# Minibinder variants against a bacterial MerR-type domain

A helical tyrosine, with an arginine as its neighbor, is the landmark of the binding site on this target, a bacterial HTH merR-type domain-containing protein.

Target sequence: MEYSIGEFSKLTGFSIHTLRYYEQEGLIAPERNSGNRRCYSDKDLTWIAFIKRLKDTGMPVREIKHYAELRAAGDSTLSDRMEMLVQHRQALNEQIARLQEHKIKLDEKIEFYRNEIECVNTKGAGYPAPPY

Starting minibinder, 83 residues: SNSPIATDARMMLLRQVEDWAISKFIEITANEDEDDDGLSEEEKAANAAGIAKLQVVRDGMRAAVMAFIESLSDEEVDKRFFQ

In silico complex, binder last:
Amino acid sequence: MEYSIGEFSKLTGFSIHTLRYYEQEGLIAPERNSGNRRCYSDKDLTWIAFIKRLKDTGMPVREIKHYAELRAAGDSTLSDRMEMLVQHRQALNEQIARLQEHKIKLDEKIEFYRNEIECVNTKGAGYPAPPY
Amino acid sequence: SNSPIATDARMMLLRQVEDWAISKFIEITANEDEDDDGLSEEEKAANAAGIAKLQVVRDGMRAAVMAFIESLSDEEVDKRFFQ
Repeated sequence: MEYSIGEFSKLTGFSIHTLRYYEQEGLIAPERNSGNRRCYSDKDLTWIAFIKRLKDTGMPVREIKHYAELRAAGDSTLSDRMEMLVQHRQALNEQIARLQEHKIKLDEKIEFYRNEIECVNTKGAGYPAPPY
Repeated sequence: SNSPIATDARMMLLRQVEDWAISKFIEITANEDEDDDGLSEEEKAANAAGIAKLQVVRDGMRAAVMAFIESLSDEEVDKRFFQ
């Protein structure tokens, strides 16, 4: 399948402006058809989905560009690419652990309010509403 | 530092730099439409010059963010970005 920039934008969720910026930065490289219009392939869909996952999990754009350069260089860089992803996975695991700690604190706050609501409902006293 | 706190602050600030850069890219290329790049050679050169300047400024901002975060303790990062 081949896609226009408008179709590719809808399929990927990236704005046309972001896609053009990524192209300028060398993250994506669509072909041009005979009418000099951008033409994206199914390979481009797979590639930008991978870029999006790296970006959404916190890999800086400069590191993603380095990965793209290594990928373009071919099979001689397979170990270098794997090492980049292993390091990224470690950073991601640390981020997940921190978010889990925040979730624990949030769960404690929710339980506080559940107990306060139950206390108000079962006693019928003029207990003040929780402040938050 | 390589702590999770410093990593999160770095990502947050670097995202702001990227968003700023995309905004400036849109301004520089406002004379283009989505698929039409039928600009004159002078217009193409002006846009390319603007993009080159943008890239220099953005890269400088990225380097400054990295240096700033590396200079902070984990406690200081937490105070500034996550309270």

All structures and binding changes here come from computation, and none has been checked by experiment.

In the starting model, the binder's first helix covers target Tyr21, crosses the target loop at Gly58 and Pro60, and reaches the target helix bearing Glu94 and Arg98. An acidic binder loop faces target Arg20, Arg37 and Arg38, while the second helix adds polar contacts with target Tyr21 and Glu25. Each variant is made from the current lead, initially the starting design, and compared with it.

1. D8L with F25Y is predicted to impair binding severely. In the first helix, binder Asp8 forms a salt bridge with target Arg98, and Phe25 lies against target Arg20, Tyr21 and Gln24. The variant removes that charge and adds a hydroxyl to the ring, but it cannot be placed reliably on the target, so the cause stays open.

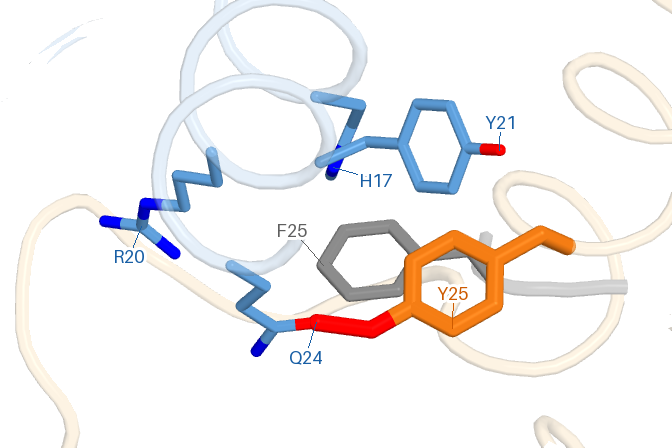
F25Y beside target His17, Arg20, Tyr21 and Gln24, with the old side chain gray, the new one orange and target residues blue. Each close-up shows one of several predicted models, with close polar atoms joined by dashes; some don't hold up in repeat predictions, and the text doesn't count them.

2. With M11N and E18D, predicted affinity rises sharply. Binder Glu18 only grazes the target, whereas the shorter Asp18 rests against target Val61 and hydrogen-bonds to its backbone. Binder position 11 moves its contact from target Gly58 to Pro60. The start of the same helix gains contacts with target Gln90, Ala91 and Gln95, although binder Gln55 loses its hydrogen bond to target Glu25. Shorter side chains may let the helix sit closer, though neither mutation can be credited alone. This variant becomes the current lead.

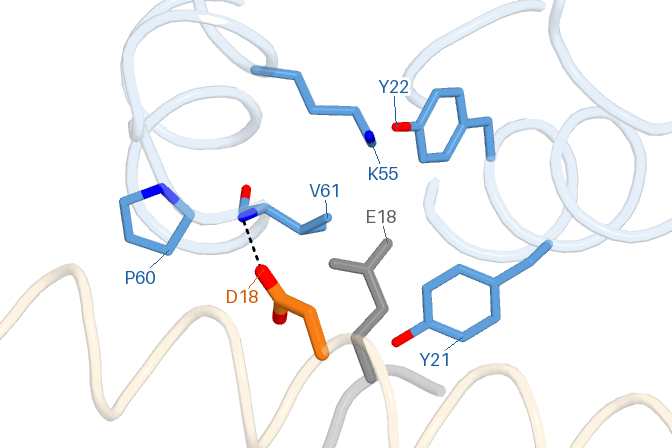
E18D with target Tyr21, Tyr22, Lys55, Pro60 and Val61.

3. The I22V and D35P variant is expected to be a much weaker binder. Binder Val22 still touches target Tyr21, as isoleucine does. In the acidic loop, Asp35 pairs with target Arg37 and Arg38 and hydrogen-bonds to the latter's backbone, but Pro35 keeps only the packing against Arg37. Binder Glu34 also exchanges its backbone hydrogen bond to target Arg38 for a salt bridge. Disruption of this polar network is a likely cost.

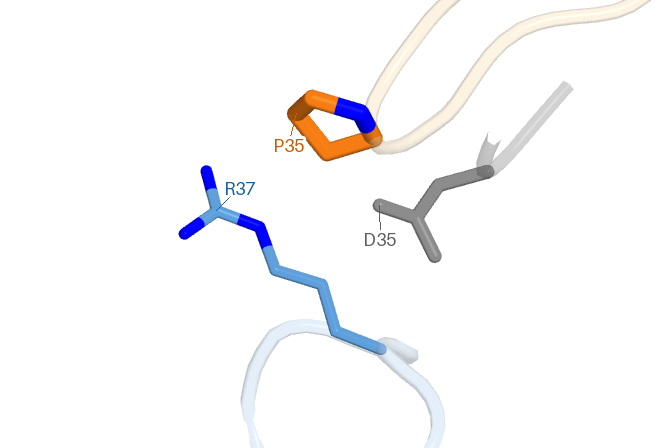
D35P near target Arg37, with the old binder laid onto the new pose.

4. F25W and D37E together are predicted to destabilize the complex greatly. Binder Trp25 keeps the phenylalanine's partners and adds a hydrogen bond to the backbone of target His17, while loop position 37 stays peripheral. However, binder Ala21 and Ile51 lose contact with target Tyr21 and Gln24, respectively. The larger ring may prop the surfaces apart.

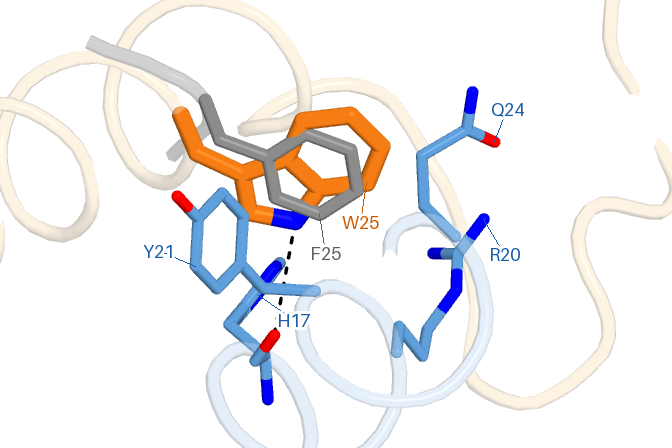
F25W with target His17, Arg20, Tyr21 and Gln24.

5. For D18Y with R58N, predicted binding is far weaker. In the current lead, Asp18 bonds to the backbone of target Val61, and Arg58 in the second helix hydrogen-bonds to target Tyr21 and pairs with target Glu25. No dependable model of the variant's complex emerges. Tyrosine may be too bulky for the first role, and neutral asparagine too short for the second.

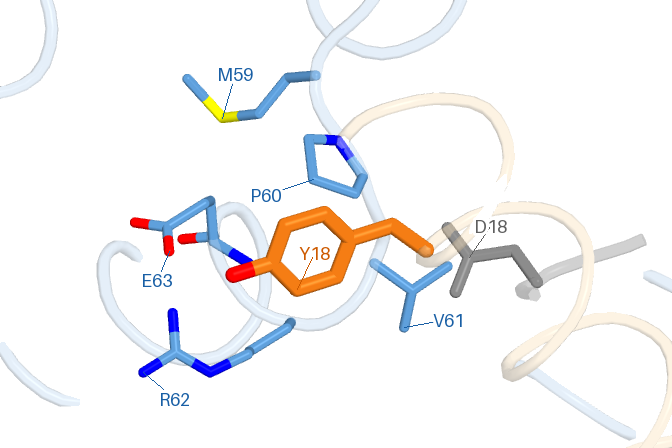
D18Y laid onto the earlier design's pose, with target Met59, Pro60, Val61, Arg62 and Glu63.

6. R15K plus A21L is predicted to impair binding. Arg15 of the first helix lies along target Lys55, Gly58 and Pro60 and hydrogen-bonds to the Lys55 backbone; lysine keeps the charge but hardly makes contact. Binder Leu21 touches target Tyr21 as alanine does, yet binder Arg58 loses its hydrogen bond to that ring, perhaps through crowding.

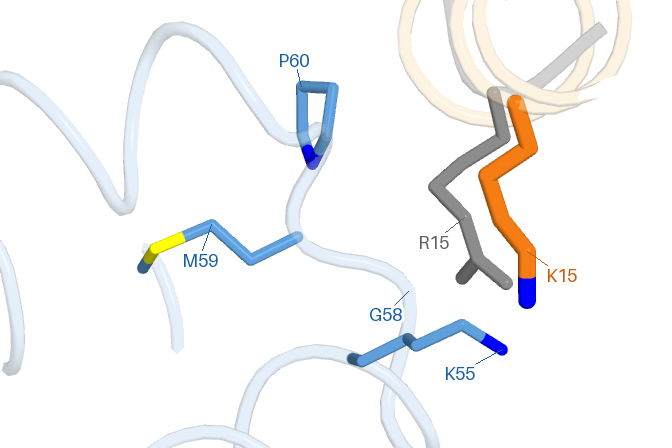
R15K with target Lys55, Gly58, Met59 and Pro60.

7. With D8L and D18L, predicted affinity falls steeply. Leucine can reproduce neither the salt bridge from binder Asp8 to target Arg98 nor the hydrogen bond from binder Asp18 to target Val61. The variant's binding mode is uncertain, and the two effects cannot be separated.

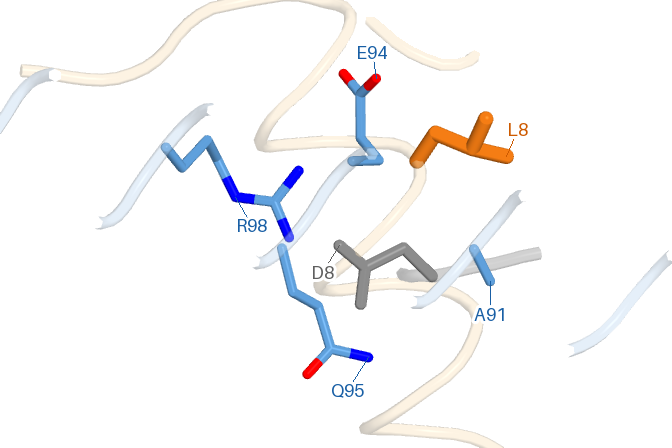
D8L laid onto the earlier design's pose, with target Ala91, Glu94, Gln95 and Arg98.

8. The E32Q and D33E variant is expected to be a weaker binder. Glu32 in the binder loop forms a salt bridge with target Arg20, which neutral Gln32 only brushes. Binder position 33 is marginal with either acid. The missing charge is a plausible cause, and binder Asp35 also loses its hydrogen bond to the backbone of target Arg38.

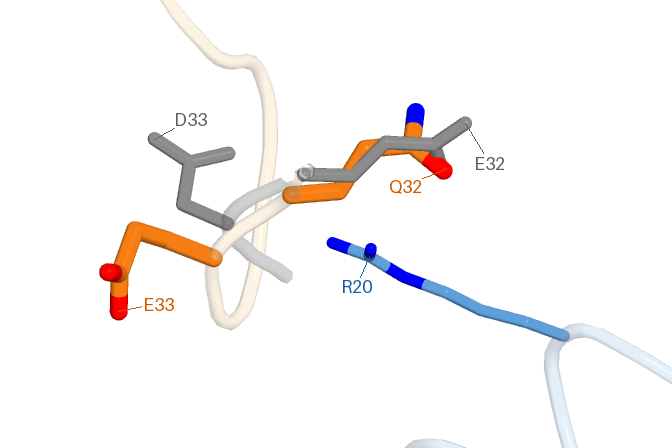
E32Q and D33E beside target Arg20.

9. Combining E32M with R80L is predicted to destabilize the complex severely. Methionine removes the charge facing target Arg20, while binder Arg80 in the third helix has no lasting target contact to lose. This points tentatively to Glu32 again, but there is no trustworthy pose, and an effect on the binder's fold is also possible.

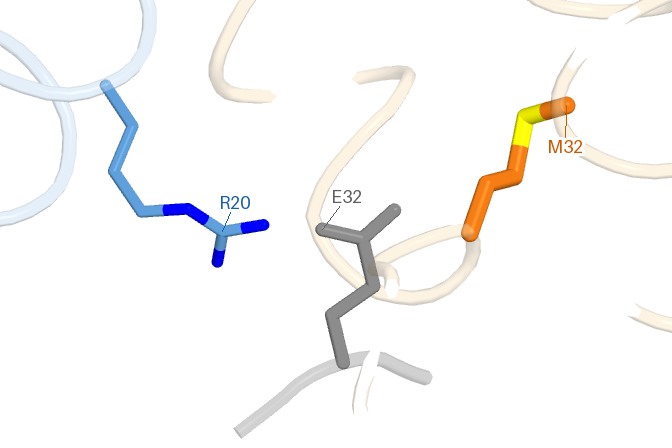
E32M laid onto the earlier design's pose, beside target Arg20.

10. N11Y with R15D makes predicted binding much weaker. Both original binder residues touch target Pro60. Tyrosine adds bulk there, and aspartate lacks the reach and the donor groups that arginine offers the backbone of target Lys55. Either could unseat the helix, though the variant's placement is too uncertain to show how.

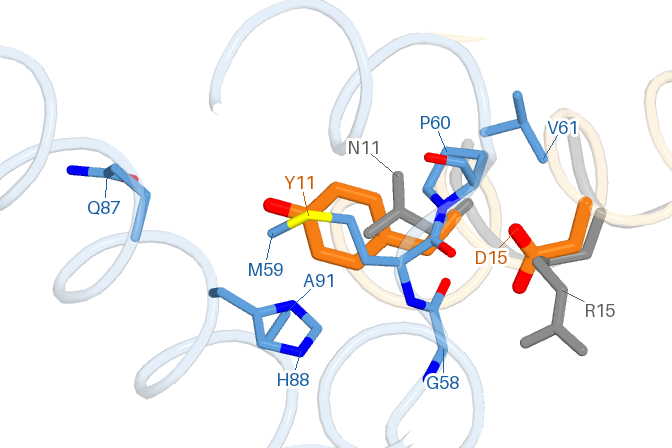
N11Y and R15D laid onto the earlier design's pose, with target Gly58 to Val61, Gln87, His88 and Ala91.

11. R15M and F82E leave predicted affinity essentially unchanged. Binder Met15 covers target Lys55, Gly58 and Pro60 without arginine's hydrogen bond, but also without a positive charge near Lys55. Packing may therefore be what matters most here. In the third helix, Glu82 gives up the phenylalanine's contact with target Arg98. Binder Gln55 regains its bond to target Glu25 while some other contacts lapse, and the current lead stays.

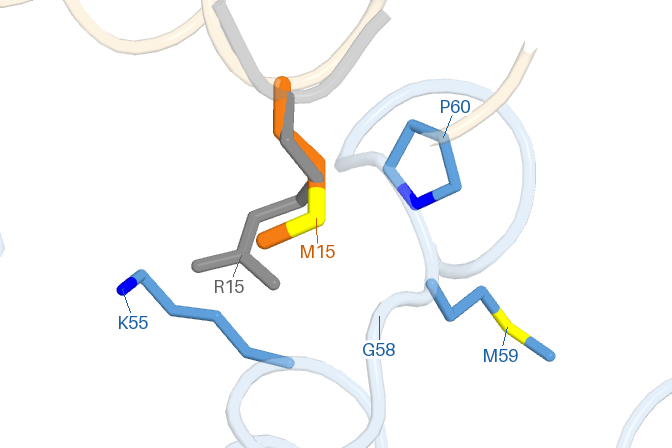
R15M with target Lys55, Gly58, Met59 and Pro60.

12. The D18V and F82Q variant is expected to be a far weaker binder. Valine's side chain cannot hydrogen-bond to target Val61, and glutamine removes the ring resting on target Arg98. No reliable pose is found, but since the previous variant tolerates losing Phe82, suspicion falls mainly on binder position 18.

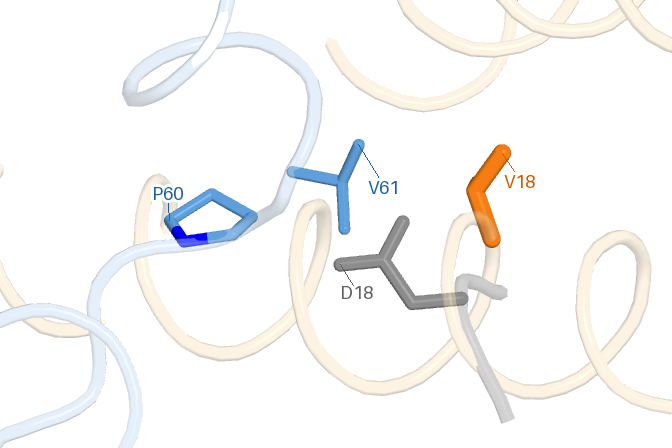
D18V laid onto the earlier design's pose, with target Pro60 and Val61.

13. With D35P and R62P, predicted affinity falls a long way. The first mutation removes the carboxylate shared by target Arg37 and Arg38. The second replaces binder Arg62, which touches the target's own Arg62, with a proline that could distort the second helix. The complex can no longer be modelled with confidence.

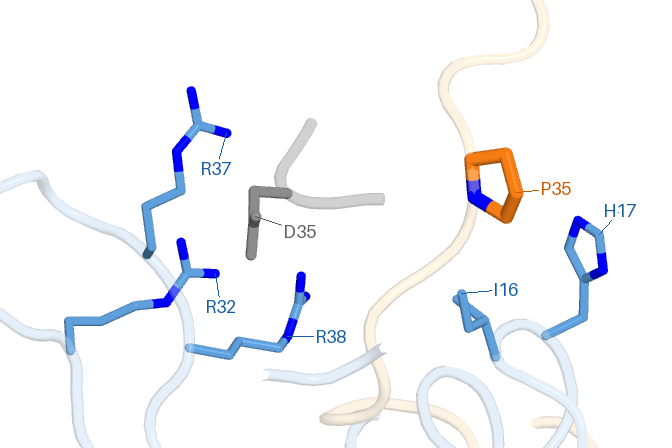
D35P laid onto the earlier design's pose, with target Ile16, His17, Arg32, Arg37 and Arg38.

14. N11V plus E34V is predicted to impair binding greatly. In the loop, Val34 keeps the glutamate's contact with target Ile5 and its backbone bond to target Arg38, and also touches target Ile16 and Arg20. Binder Val11, however, meets target Gly58 instead of Pro60. The binder shifts, and its Pro4 and Thr7 leave target Gln90 and Ala91. Poorer seating of the first helix may outweigh the extra loop packing.

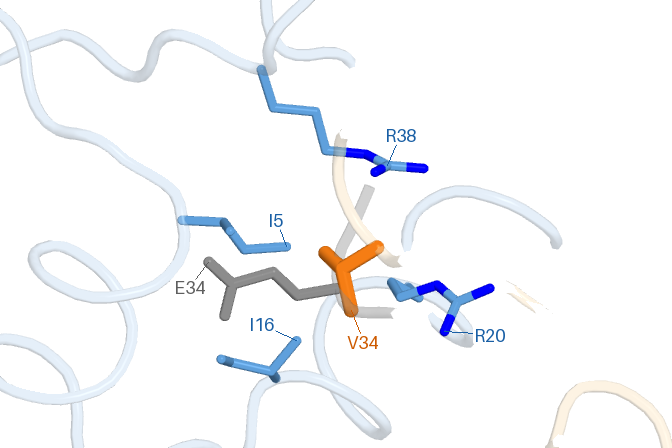
E34V with target Ile5, Ile16, Arg20 and Arg38.

15. For P4T with E34N, predicted binding is weaker. Binder Thr4 hydrogen-bonds to target Gln90, where proline simply packs, and touches target Glu94. Binder Asn34 keeps the backbone bond to target Arg38 but moves from target Ile5 to Ile16. Binder Thr7 and Ala21 lose their contacts. As in the previous variant, removing an acid near several target arginines may contribute.

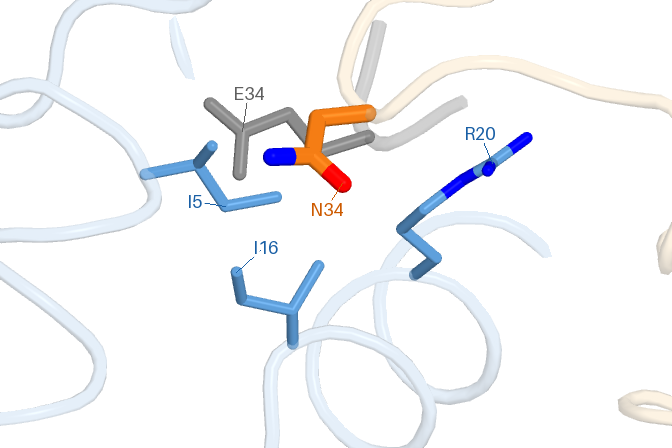
E34N with target Ile5, Ile16 and Arg20.

16. D8V with D36G is predicted to stabilize the complex. Binder Val8 gives up the salt bridge to target Arg98 and nestles against target Ala91, Glu94 and Gln95. Binder Asp78 now pairs with that arginine, and binder Ile5 reaches target Glu94. Gly36, like the aspartate before it, scarcely meets the target, but its flexibility may help binder Asp35 form a new backbone hydrogen bond to target Arg38. Either mutation could supply the gain, and both enter the current lead.

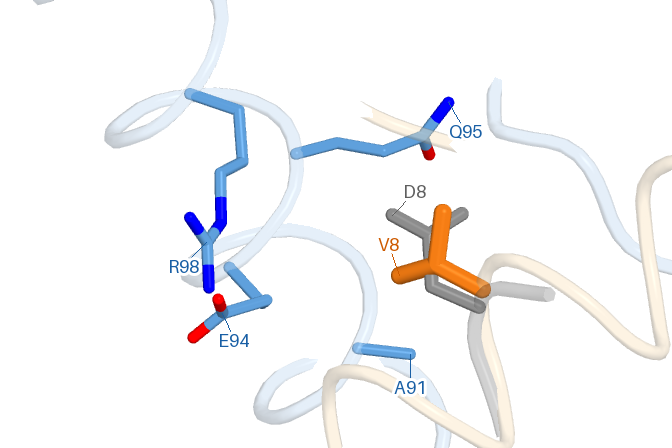
D8V with target Ala91, Glu94, Gln95 and Arg98.

The best design overall is variant 16, which carries D8V, M11N, E18D and D36G and is expected to be a much stronger binder than the start.

Final sequence: SNSPIATVARNMLLRQVDDWAISKFIEITANEDEDGDGLSEEEKAANAAGIAKLQVVRDGMRAAVMAFIESLSDEEVDKRFFQ

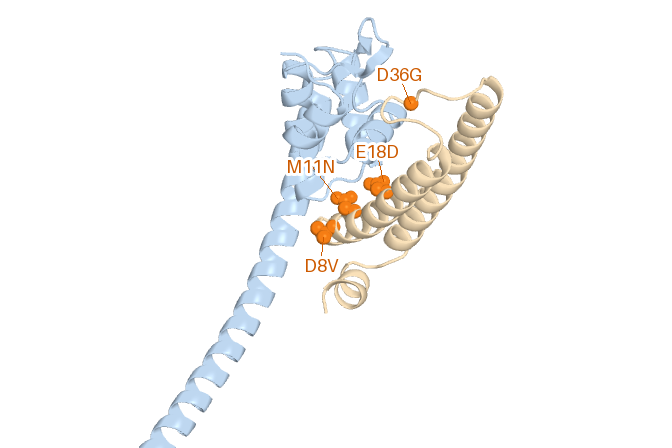
The final complex, with the target pale blue, the binder pale orange and side chains that differ from the start as orange spheres.

Because the mutations come in pairs, preferences at single positions are inferences. The predictions favor a first helix that fits closely against the target through compact side chains: Val8 by target Ala91, Asn11 on target Pro60, and Asp18 bonded to the backbone of target Val61. Binder position 15 appears to need a long side chain that lies along the target loop, as arginine and methionine do and lysine does not. Around target Tyr21, the favored binder residues are Ala21, Ile22 and Phe25 for packing, with Arg58 linking that tyrosine to target Glu25.

In the binder loop, the predictions favor acids at positions 32, 34 and 35 near the target's arginines, and accept glycine at 36. They disfavor variants that neutralize those acids, put proline at 35 or in the second helix, place hydrophobic or aromatic residues at 11 or 18, or enlarge the side chains at 21 and 25.